# Reading a nanobody interface with ribosomal protein uL22

The starting design is a nanobody that sits against a largely helical face of bacterial uL22, a protein of the large ribosomal subunit.

Target sequence: MTATAALRHLRMSPRKLRPLCNEVRGKKVGDAVSFLMACRRKAAVPLLKLVRSAVANADRKGGVDVDNLYIRELLCDQGVTMKRWLTRAKGSASPILKRSSHLKVVLDEFTQ

Starting nanobody: QVQLVESGGGLVQPGGSLRLSCAASGFALRKVLSSWVRQAPGEGFEWVSSISPSGRTRDGDSAKGRFTTSRDDAKNTLYLQMSNLQPEDTGVYYCATFSFSPDSDDFGSWGQGTQVTVSS

Predicted structure:
């Protein structure tokens, strides 16, 4: 049995998310949550939300023990990049890029 | 009002033992993932151990064989029994919780921490 969740159009660069995704991919849910809580980085917040949503989806199917779930897949794709302009001296402007991300997690059960 | 209060820290000699407590109020520990996390001076946070809502414990690498996490649901208190303490175990120990409930606006709570110092 599998459960999924996605978080689209996250206003955070994939560069900040992917290191944490790589650290928790394949981990049991409890271990992943403990790691993310301890790291105290801003990028951990959306990952914790994503995992919590996937666990809630698994729980709706009934009979699921969180201790038996692990992160089978965790994808971090680049989303839309928006430009904003910073005005400089003498009337020139420089672009500021605001990157976004799409996250998807797949949880699966493992045998006890 | 949600609150976590750690206690039981102190100064101990190498090889010694301590038991930390984390008293929770405003919510039931049996409904959350509860963790012990530590921070050595000048370092980041390190996960020590966790106990799931069902009571299953998981230990970080630094805790294996020396530390035992338990929970008393009647007292709504989380415990960390530490043995064979070494100077590298020195730091501030926090209890932290994570709620899997989708109704929560936050993930959980952190306590203020209790200092553990291992020195001869």
């Amino acid at each position: 049995m599998t459960a999924t969740a996605a978080l689209r159009h996250l206003r955070m660069s994939p560069r900040k998310l992917r290191p944490l995704c790589n650290e928790v991919r394949g981990k049991k849910v409890g271990d992943a949550v403990s790691f993310l809580m301890a790291c105290r980085r801003k990028a951990a917040v959306p990952l914790l939300k994503l995992v919590r949503s996937a666990v809630a989806n698994a729980d709706r199917k009934g009979g699921v023990d969180v201790d038996n779930l692990y992160i089978r897949e965790l994808l971090c794709d680049q989303g839309v990049t928006m430009k904003r302009w910073l005005t400089r001296a003498k009337g020139s402007a420089s672009p500021i890029l605001k990157r976004s991300s799409h996250l998807k997690v797949v949880l699966d059960e493992f045998t006890q | 009002q949600v609150q976590l209060v750690e206690s039981g820290g102190g100064l101990v000699q190498p090889g010694g033992s301590l038991r930390l407590s984390c008293a929770a109020s405003g919510f039931a520990l049996r409904k959350v993932l509860s963790s012990w996390v530590r921070q050595a001076p000048g370092e980041g946070f390190e996960w020590v151990s966790s106990i799931s809502p069902s009571g299953r414990t998981r230990d970080g690498d630094s805790a294996k064989g020396r530390f035992t996490t338990s929970r008393d649901d009647a007292k709504n208190t989380l415990y960390l029994q530490m043995s064979n303490l070494q100077p590298e175990d020195t730091g501030v120990y926090y209890c932290a919780t994570f709620s899997f409930s989708p109704d929560s606006d936050d993930f959980g709570s952190w306590g203020q921490g209790t200092q553990v110092t291992v020195s001869s």

All structures and outcomes here are computed predictions, not experimental measurements. Numbering is sequential along each chain and follows no antibody scheme.

The nanobody's CDR3 loop lays Phe98, Phe100 and Phe107 across a mostly hydrophobic target patch that includes Val29, Val33, Met37, Leu48 and Val55. In CDR2, Ser52 and Ser54 hydrogen-bond to the target's Asp67, while CDR1 and the framework meet the target between Val33 and Arg40.

Each step makes swaps in the incumbent, the best nanobody so far. They carry forward only if the variant becomes the new incumbent.

## 1. Leu33Pro + Ser52Phe + Phe107Pro

What happens when two prolines and a new ring enter the interface?

Prediction: The variant is expected to bind far more weakly, and no reliable pose emerges. Leu33 rested on target Val33, Ser52 bonded to target Asp67, and Phe107 covered target Val45, Leu48, Lys49 and Arg52. Proline offers less surface and restricts the backbone, while phenylalanine cannot replace serine's hydrogen bond, so any of the swaps could contribute.

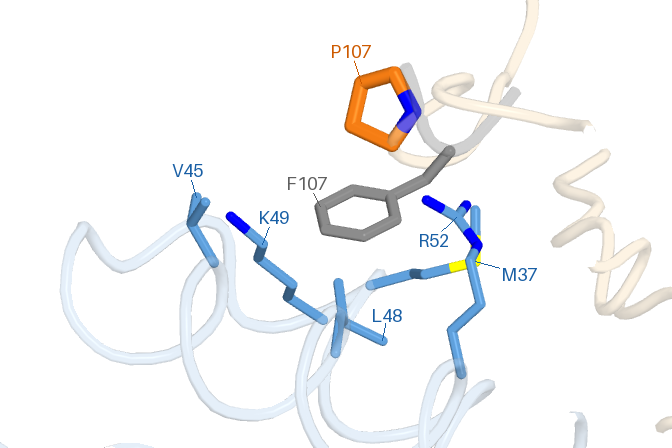
Phe107Pro, with the old side chain in gray, the new one in orange, and target Met37, Val45, Leu48, Lys49 and Arg52 in blue. Throughout, dashed lines are the polar contacts of just the one model drawn; the text counts only contacts that most of the models share.

## 2. Ser35Thr + Ser50Asp + Ser52Lys

How do larger polar residues fare in place of these serines?

Prediction: Computed affinity decreases. Thr35 and Lys52 still touch target Ser34 and Asp67, respectively, but without the serines' hydrogen bonds. Asp50 keeps the bond to target Ser34 while bringing a negative charge near target Asp31, a likely source of repulsion.

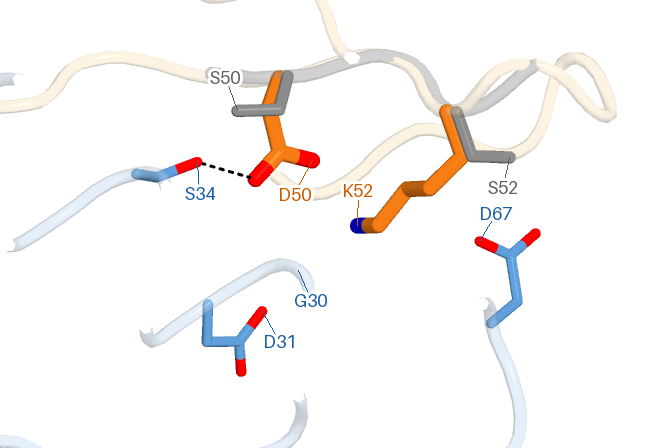
Ser50Asp and Ser52Lys beside target Asp31, Ser34 and Asp67.

## 3. Ser54Asn + Phe98Lys + Phe100Asn

What if two CDR3 rings give way to polar side chains, and Ser54 to an amide?

Prediction: The calculation strongly disfavors this set and cannot place the nanobody with confidence. Phe98 and Phe100 covered hydrophobic target residues around Val33. Burying a charge or an amide there is probably costly, though Ser54's bond to target Asp67 is also at stake.

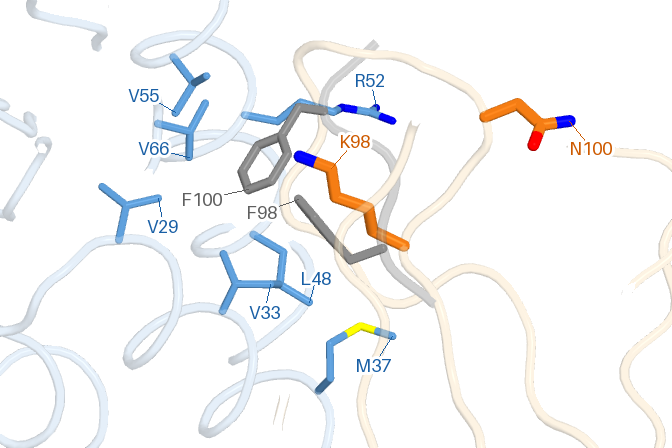
Phe98Lys and Phe100Asn overlaid on the incumbent's pose, near target Val29, Val33, Met37, Leu48 and Val55.

## 4. Ser99Asp + Phe107Tyr

Do an added acid and a ring hydroxyl matter in CDR3?

Prediction: Modelled affinity is essentially unchanged, so the incumbent stays. Tyr107 covers the same target residues as phenylalanine, and position 99 only grazes target Arg52 either way. Nanobody Trp110 gains contact with target Ala38, with no evident net benefit.

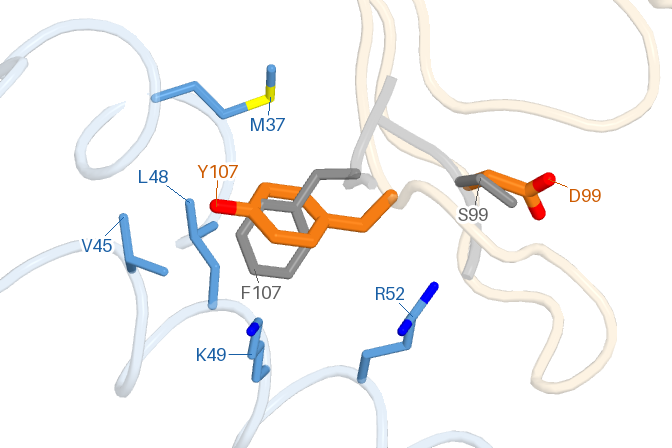
Phe107Tyr and Ser99Asp with target Val45, Leu48, Lys49 and Arg52.

## 5. Leu33Met + Phe100Gln

What do flexible side chains do at these two positions?

Prediction: They are computed to impair binding severely, leaving the pose uncertain. Both original residues touched target Val33, and Phe100 also reached target Val29, Val55 and Val66. Polar glutamine seems a poor partner for these valines, but its effect cannot be separated from methionine's.

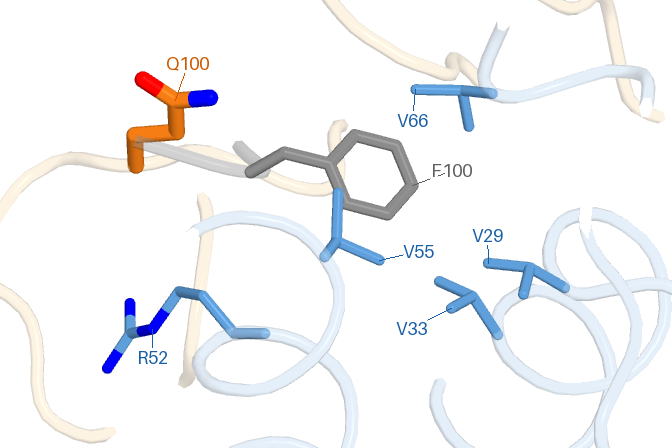
Phe100Gln among target Val29, Val33, Val55 and Val66.

## 6. Phe98Arg + Ser104Tyr

What follows if CDR3 loses one ring and gains another elsewhere?

Prediction: Expected affinity decreases sharply, and there is no dependable pose to inspect. Phe98 lay against target Val33, Met37, Leu48 and Arg52, so arginine would presumably face nonpolar surface and a like charge. Tyrosine might also disturb Ser104's backbone hydrogen bond to target Arg52.

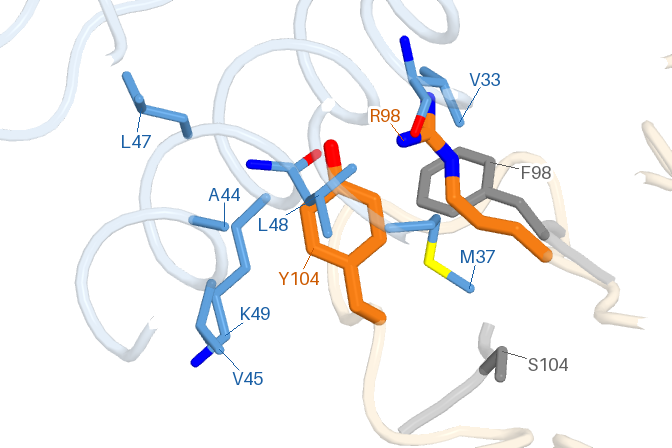
Phe98Arg and Ser104Tyr overlaid on the incumbent's pose, near target Val33, Met37, Val45 and Leu48.

## 7. Ser52His + Thr97Met

How does the interface respond to extra bulk at positions 52 and 97?

Prediction: The pair is computed to be unfavorable. His52 preserves the hydrogen bond to target Asp67 and reaches target Gly30, while Met97, like threonine, only brushes target Met37. Elsewhere, packing against target Ala38, Val45 and Asp67 is lost from nanobody Val37, Phe107 and Arg56, suggesting a shift in seating.

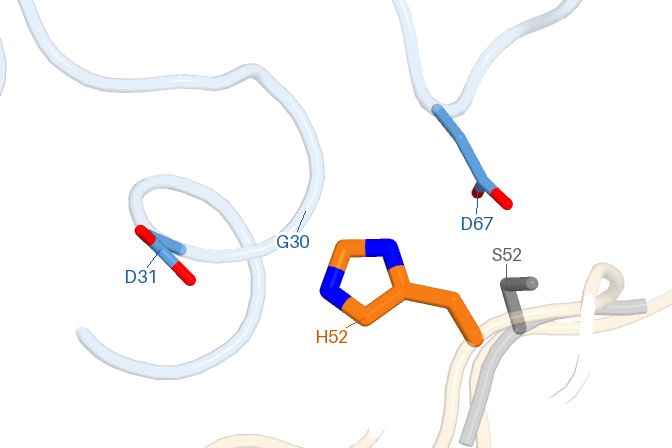
Ser52His beside target Gly30, Asp31 and Asp67.

## 8. Phe100Glu + Asp106Tyr + Phe107Val

What comes of redistributing charge and rings along CDR3?

Prediction: Much weaker binding is expected, with no trustworthy placement. Glutamate would bring charge to the target valines that Phe100 covered, and Val107 would probably span less of the target helix around Leu48. Asp106's backbone bond to target Arg52 may also be affected.

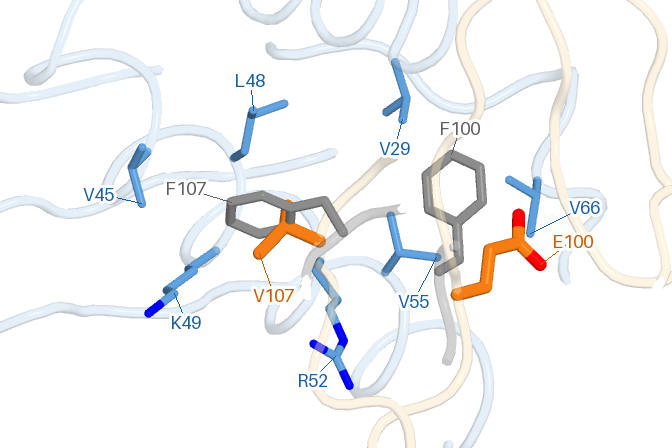
Phe107Val and Phe100Glu with target Val29, Val45, Leu48, Arg52 and Val55.

## 9. Ser54Arg + Phe100Tyr + Ser104Ala

What does a positive charge in CDR2 do alongside two modest CDR3 swaps?

Prediction: This variant is computed to bind more tightly and becomes the incumbent. Position 54 trades its hydrogen bond to target Asp67 for a salt bridge with target Asp65. Tyr100 stays against target Val29, Val55 and Val66 but leaves Val33, and Ala104 loses the backbone bond to target Arg52. Nanobody Trp47 gains contact with target Asp31. The salt bridge is a plausible contributor, although no swap is tested alone.

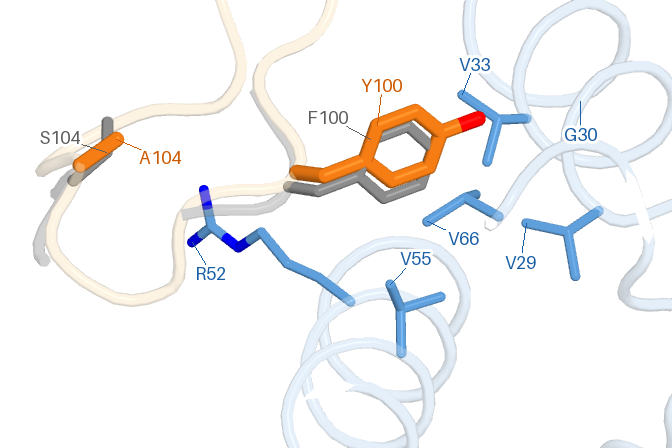
Phe100Tyr and Ser104Ala with target Val29, Arg52, Val55 and Val66.

## 10. Arg54Asp + Arg56Thr

What if these CDR2 arginines become an acid and a small neutral residue?

Prediction: A large decrease in affinity is computed. The salt bridge disappears, and Asp54 sits near target Asp65 and Asp67, where repulsion is likely. Thr56 scarcely reaches target Asp67 and lacks arginine's hydrogen bond to target Asn68. Nanobody Trp47 also loses its contact with target Asp31.

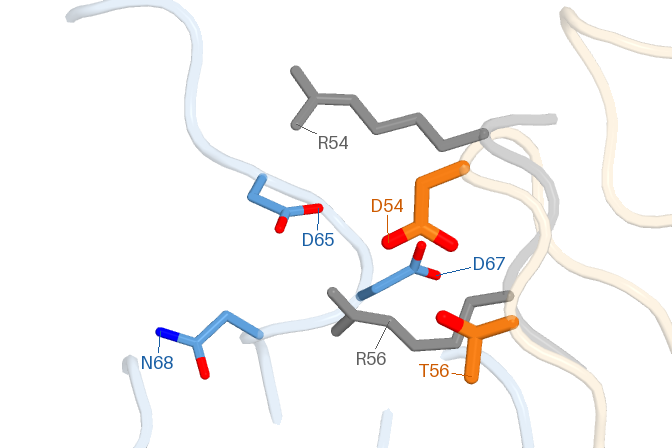
Arg54Asp and Arg56Thr facing target Asp65, Asp67 and Asn68.

## 11. Leu33Phe + Arg56Phe

How do phenylalanines fare in CDR1 and CDR2?

Prediction: Together they are heavily disfavored by the calculation. Phe33 keeps contact with target Val33 and adds Gly30. Phe56 remains against target Asp67, but without a complementary charge or the bond to target Asn68, and nanobody Trp47 parts from target Asp31. A nonpolar ring beside an acid may account for some of the loss.

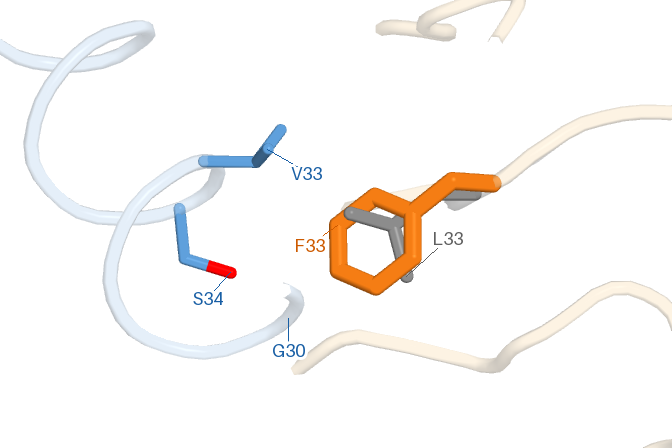
Leu33Phe beside target Gly30, Val33 and Ser34.

## 12. Leu33Ser + Ser52Arg + Thr97Asn

What happens when position 33 shrinks, 52 grows and 97 becomes an amide?

Prediction: The set is expected to impair binding greatly, and its pose is unresolved. Serine would offer target Val33 less hydrophobic surface than leucine, and arginine may not fit where Ser52 bonded to target Asp67. Thr97 had only marginal contact with target Met37.

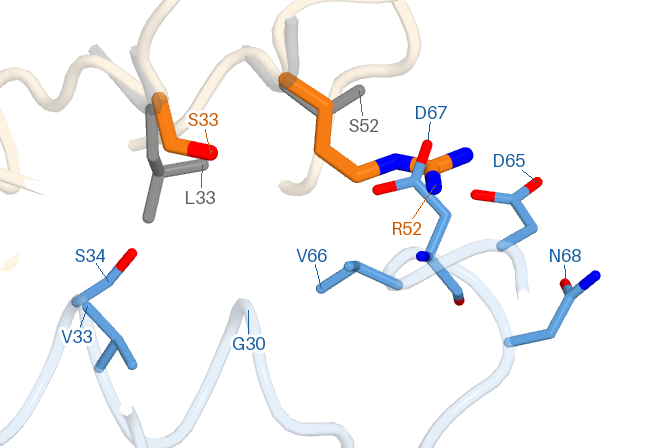
Ser52Arg and Leu33Ser overlaid on the incumbent's pose, near target Gly30, Val33, Asp65 and Asp67.

## 13. Tyr100Val + Asp106Trp

Does it matter where CDR3 carries its aromatic bulk?

Prediction: This arrangement is computed to be highly unfavorable and yields no convincing pose. Valine is hydrophobic but may be too short to span target Val29, Val55 and Val66 as tyrosine did. Tryptophan could equally disrupt the loop where Asp106's backbone bonded to target Arg52.

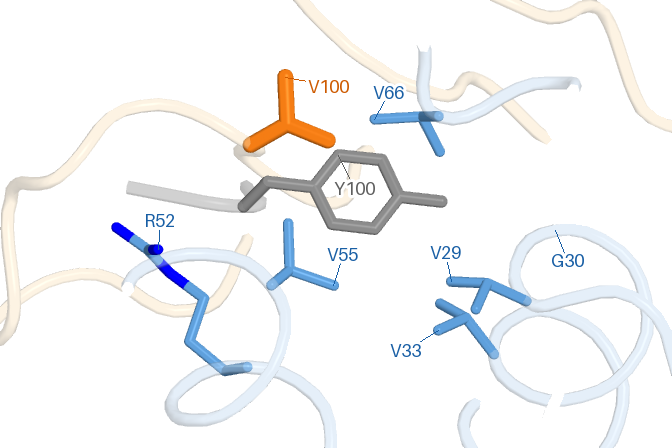
Tyr100Val among target Val29, Val33, Val55 and Val66.

## 14. Leu33Phe + Ser101Asp

How does Phe33 fare with a different companion swap?

Prediction: The variant is modelled to bind more weakly. Asp101 retains serine's backbone hydrogen bond to target Arg52, and Phe33 again touches target Gly30 as well as Val33. The contacts alone do not explain the decline.

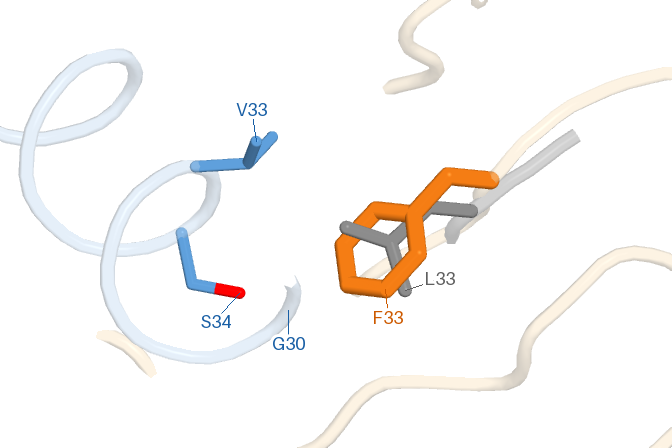
Leu33Phe with target Gly30, Val33 and Ser34.

## 15. Ser52Lys + Arg58Lys + Pro102Trp

What do two CDR2 lysines and a CDR3 tryptophan bring?

Prediction: Computed affinity decreases steeply, and the complex cannot be modelled reliably. In the incumbent, Arg58 forms salt bridges with target Asp31 and Asp67, Ser52 bonds to that same Asp67, and Pro102 rests on target Ala56. The lysines may not reproduce this bonding geometry, and replacing proline may loosen the loop.

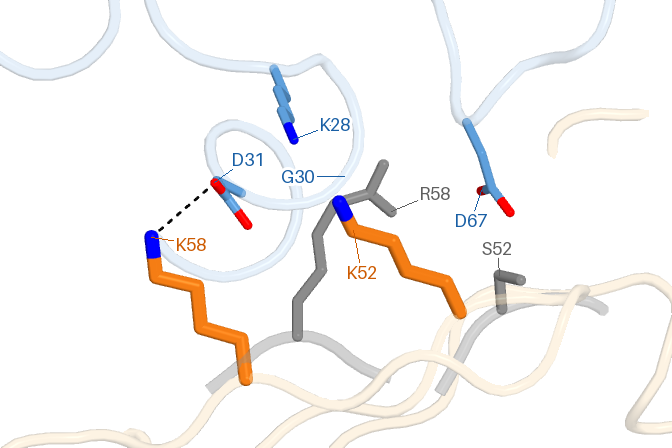
Arg58Lys and Ser52Lys near target Lys28, Asp31 and Asp67.

## 16. Phe98His + Pro102Leu + Asp106Leu

What if CDR3 takes a histidine and two leucines?

Prediction: Far weaker binding is calculated, with no settled pose. Histidine is smaller and more polar than phenylalanine, so it may suit target Met37 and Leu48 less well. The leucines could also upset Pro102's contact with target Ala56 and Asp106's backbone bond to target Arg52.

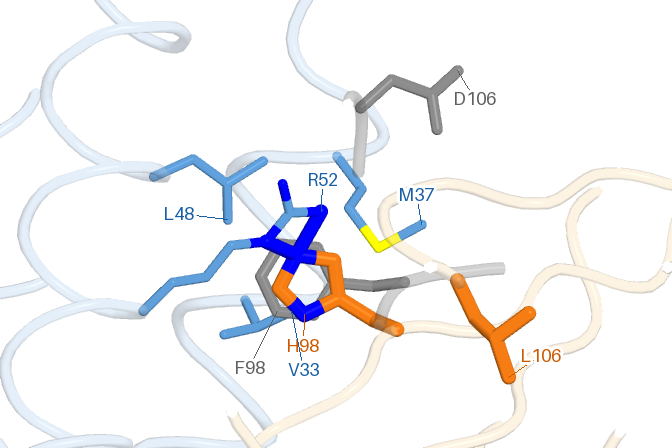
Phe98His and Asp106Leu with target Val33, Met37, Leu48 and Arg52.

## 17. Ser35Thr + Arg56Lys

Do two conservative swaps shift the balance?

Prediction: The calculation favors the pair, making this the new incumbent. Thr35 lightly touches target Met37 as well as Ser34. Lys56 stays against target Asp67 but gives up the bond to Asn68, while nanobody Ala104 gains a backbone bond to target Arg52. These small changes offer no clear explanation.

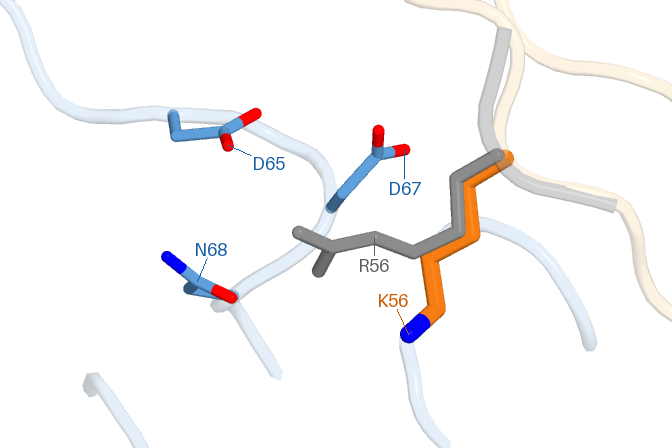
Arg56Lys beside target Asp65, Asp67 and Asn68.

## 18. Arg58Ser + Ser101Asp

What happens when Arg58 is shortened and Asp101 is tried again?

Prediction: Modelled affinity increases, and both swaps join the incumbent. Ser58 replaces arginine's salt bridge to target Asp31 with a hydrogen bond and drops the bond to target Asp67's backbone. Asp101 keeps the backbone bond to target Arg52. Removing arginine may ease repulsion from target Lys28, but nanobody Lys56 now lies near that residue, so the explanation is tentative.

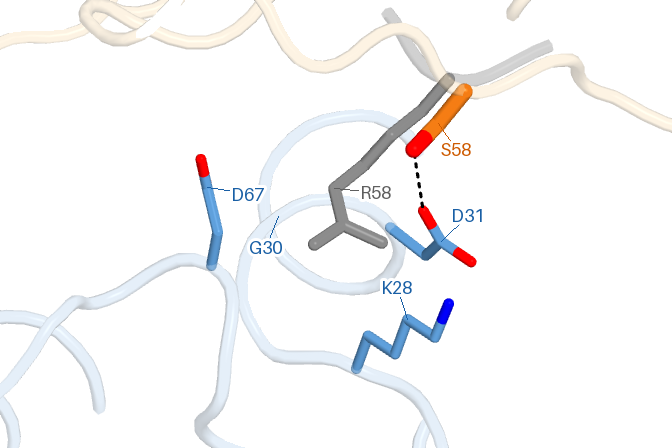
Arg58Ser with target Lys28, Gly30, Asp31 and Asp67.

## 19. Leu33Phe + Ser58His + Pro102His

How does a new aromatic ring in each CDR affect the design?

Prediction: The combination is computed to impair binding. Phe33 and His58 both add contact with target Gly30, and His58 keeps the bond to target Asp31. His102 stays on target Ala56 and hydrogen-bonds to Ser53. The added contacts do not explain the result, though crowding is possible.

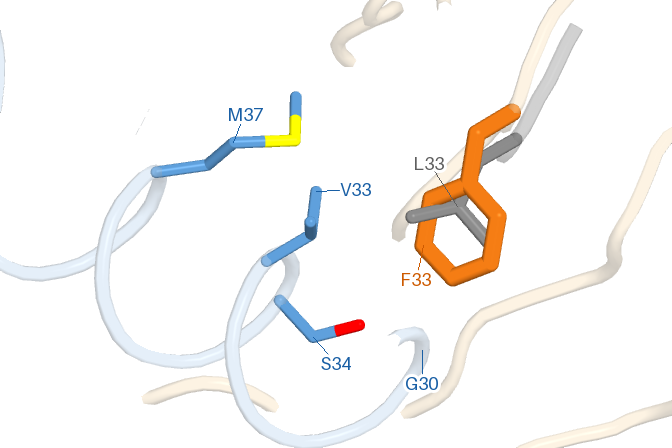
Leu33Phe near target Gly30, Val33, Ser34 and Met37.

## What the predictions favor against uL22

The best design is the incumbent from step 18: QVQLVESGGGLVQPGGSLRLSCAASGFALRKVLSTWVRQAPGEGFEWVSSISPRGKTSDGDSAKGRFTTSRDDAKNTLYLQMSNLQPEDTGVYYCATFSYDPDADDFGSWGQGTQVTVSS

It carries Ser35Thr + Ser54Arg + Arg56Lys + Arg58Ser + Phe100Tyr + Ser101Asp + Ser104Ala. Its interface is modelled with confidence, and it is predicted to bind much more tightly than the starting design.

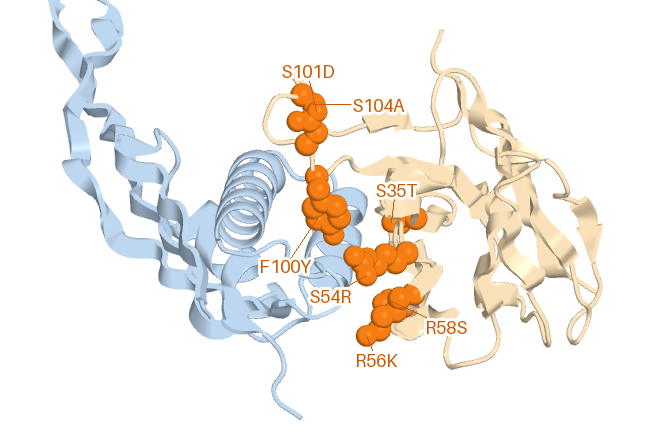
The final complex, with the target in pale blue, the nanobody in pale orange, and side chains that differ from the start as orange spheres.

The predictions favor an aromatic CDR3 over the target's hydrophobic patch: phenylalanine at nanobody position 98, and phenylalanine or tyrosine at 100 and 107. Every variant departing from that pattern is strongly disfavored, though each carries other swaps too. Around these rings, the best design keeps Pro102 and backbone bonds from Asp101 and Asp106 to target Arg52. Its framework contacts, from Val37, Phe45, Trp47 and Trp110, remain untested by swaps.

Opposite the target's Asp65 and Asp67, the favored combinations place arginine at 54 and lysine or arginine at 56. Positive charge is not favored throughout CDR2, however. The best design uses small, hydrogen-bonding serines at 50, 52 and 58, and every variant that enlarges Ser52 is predicted to bind more weakly.

The calculations argue against charged or amide side chains at 98 and 100, acids at 50 or 54 facing the target's aspartates, and replacing Leu33, even with a ring that touches more of the target. Because the swaps always come in groups, these preferences are inferences from combinations.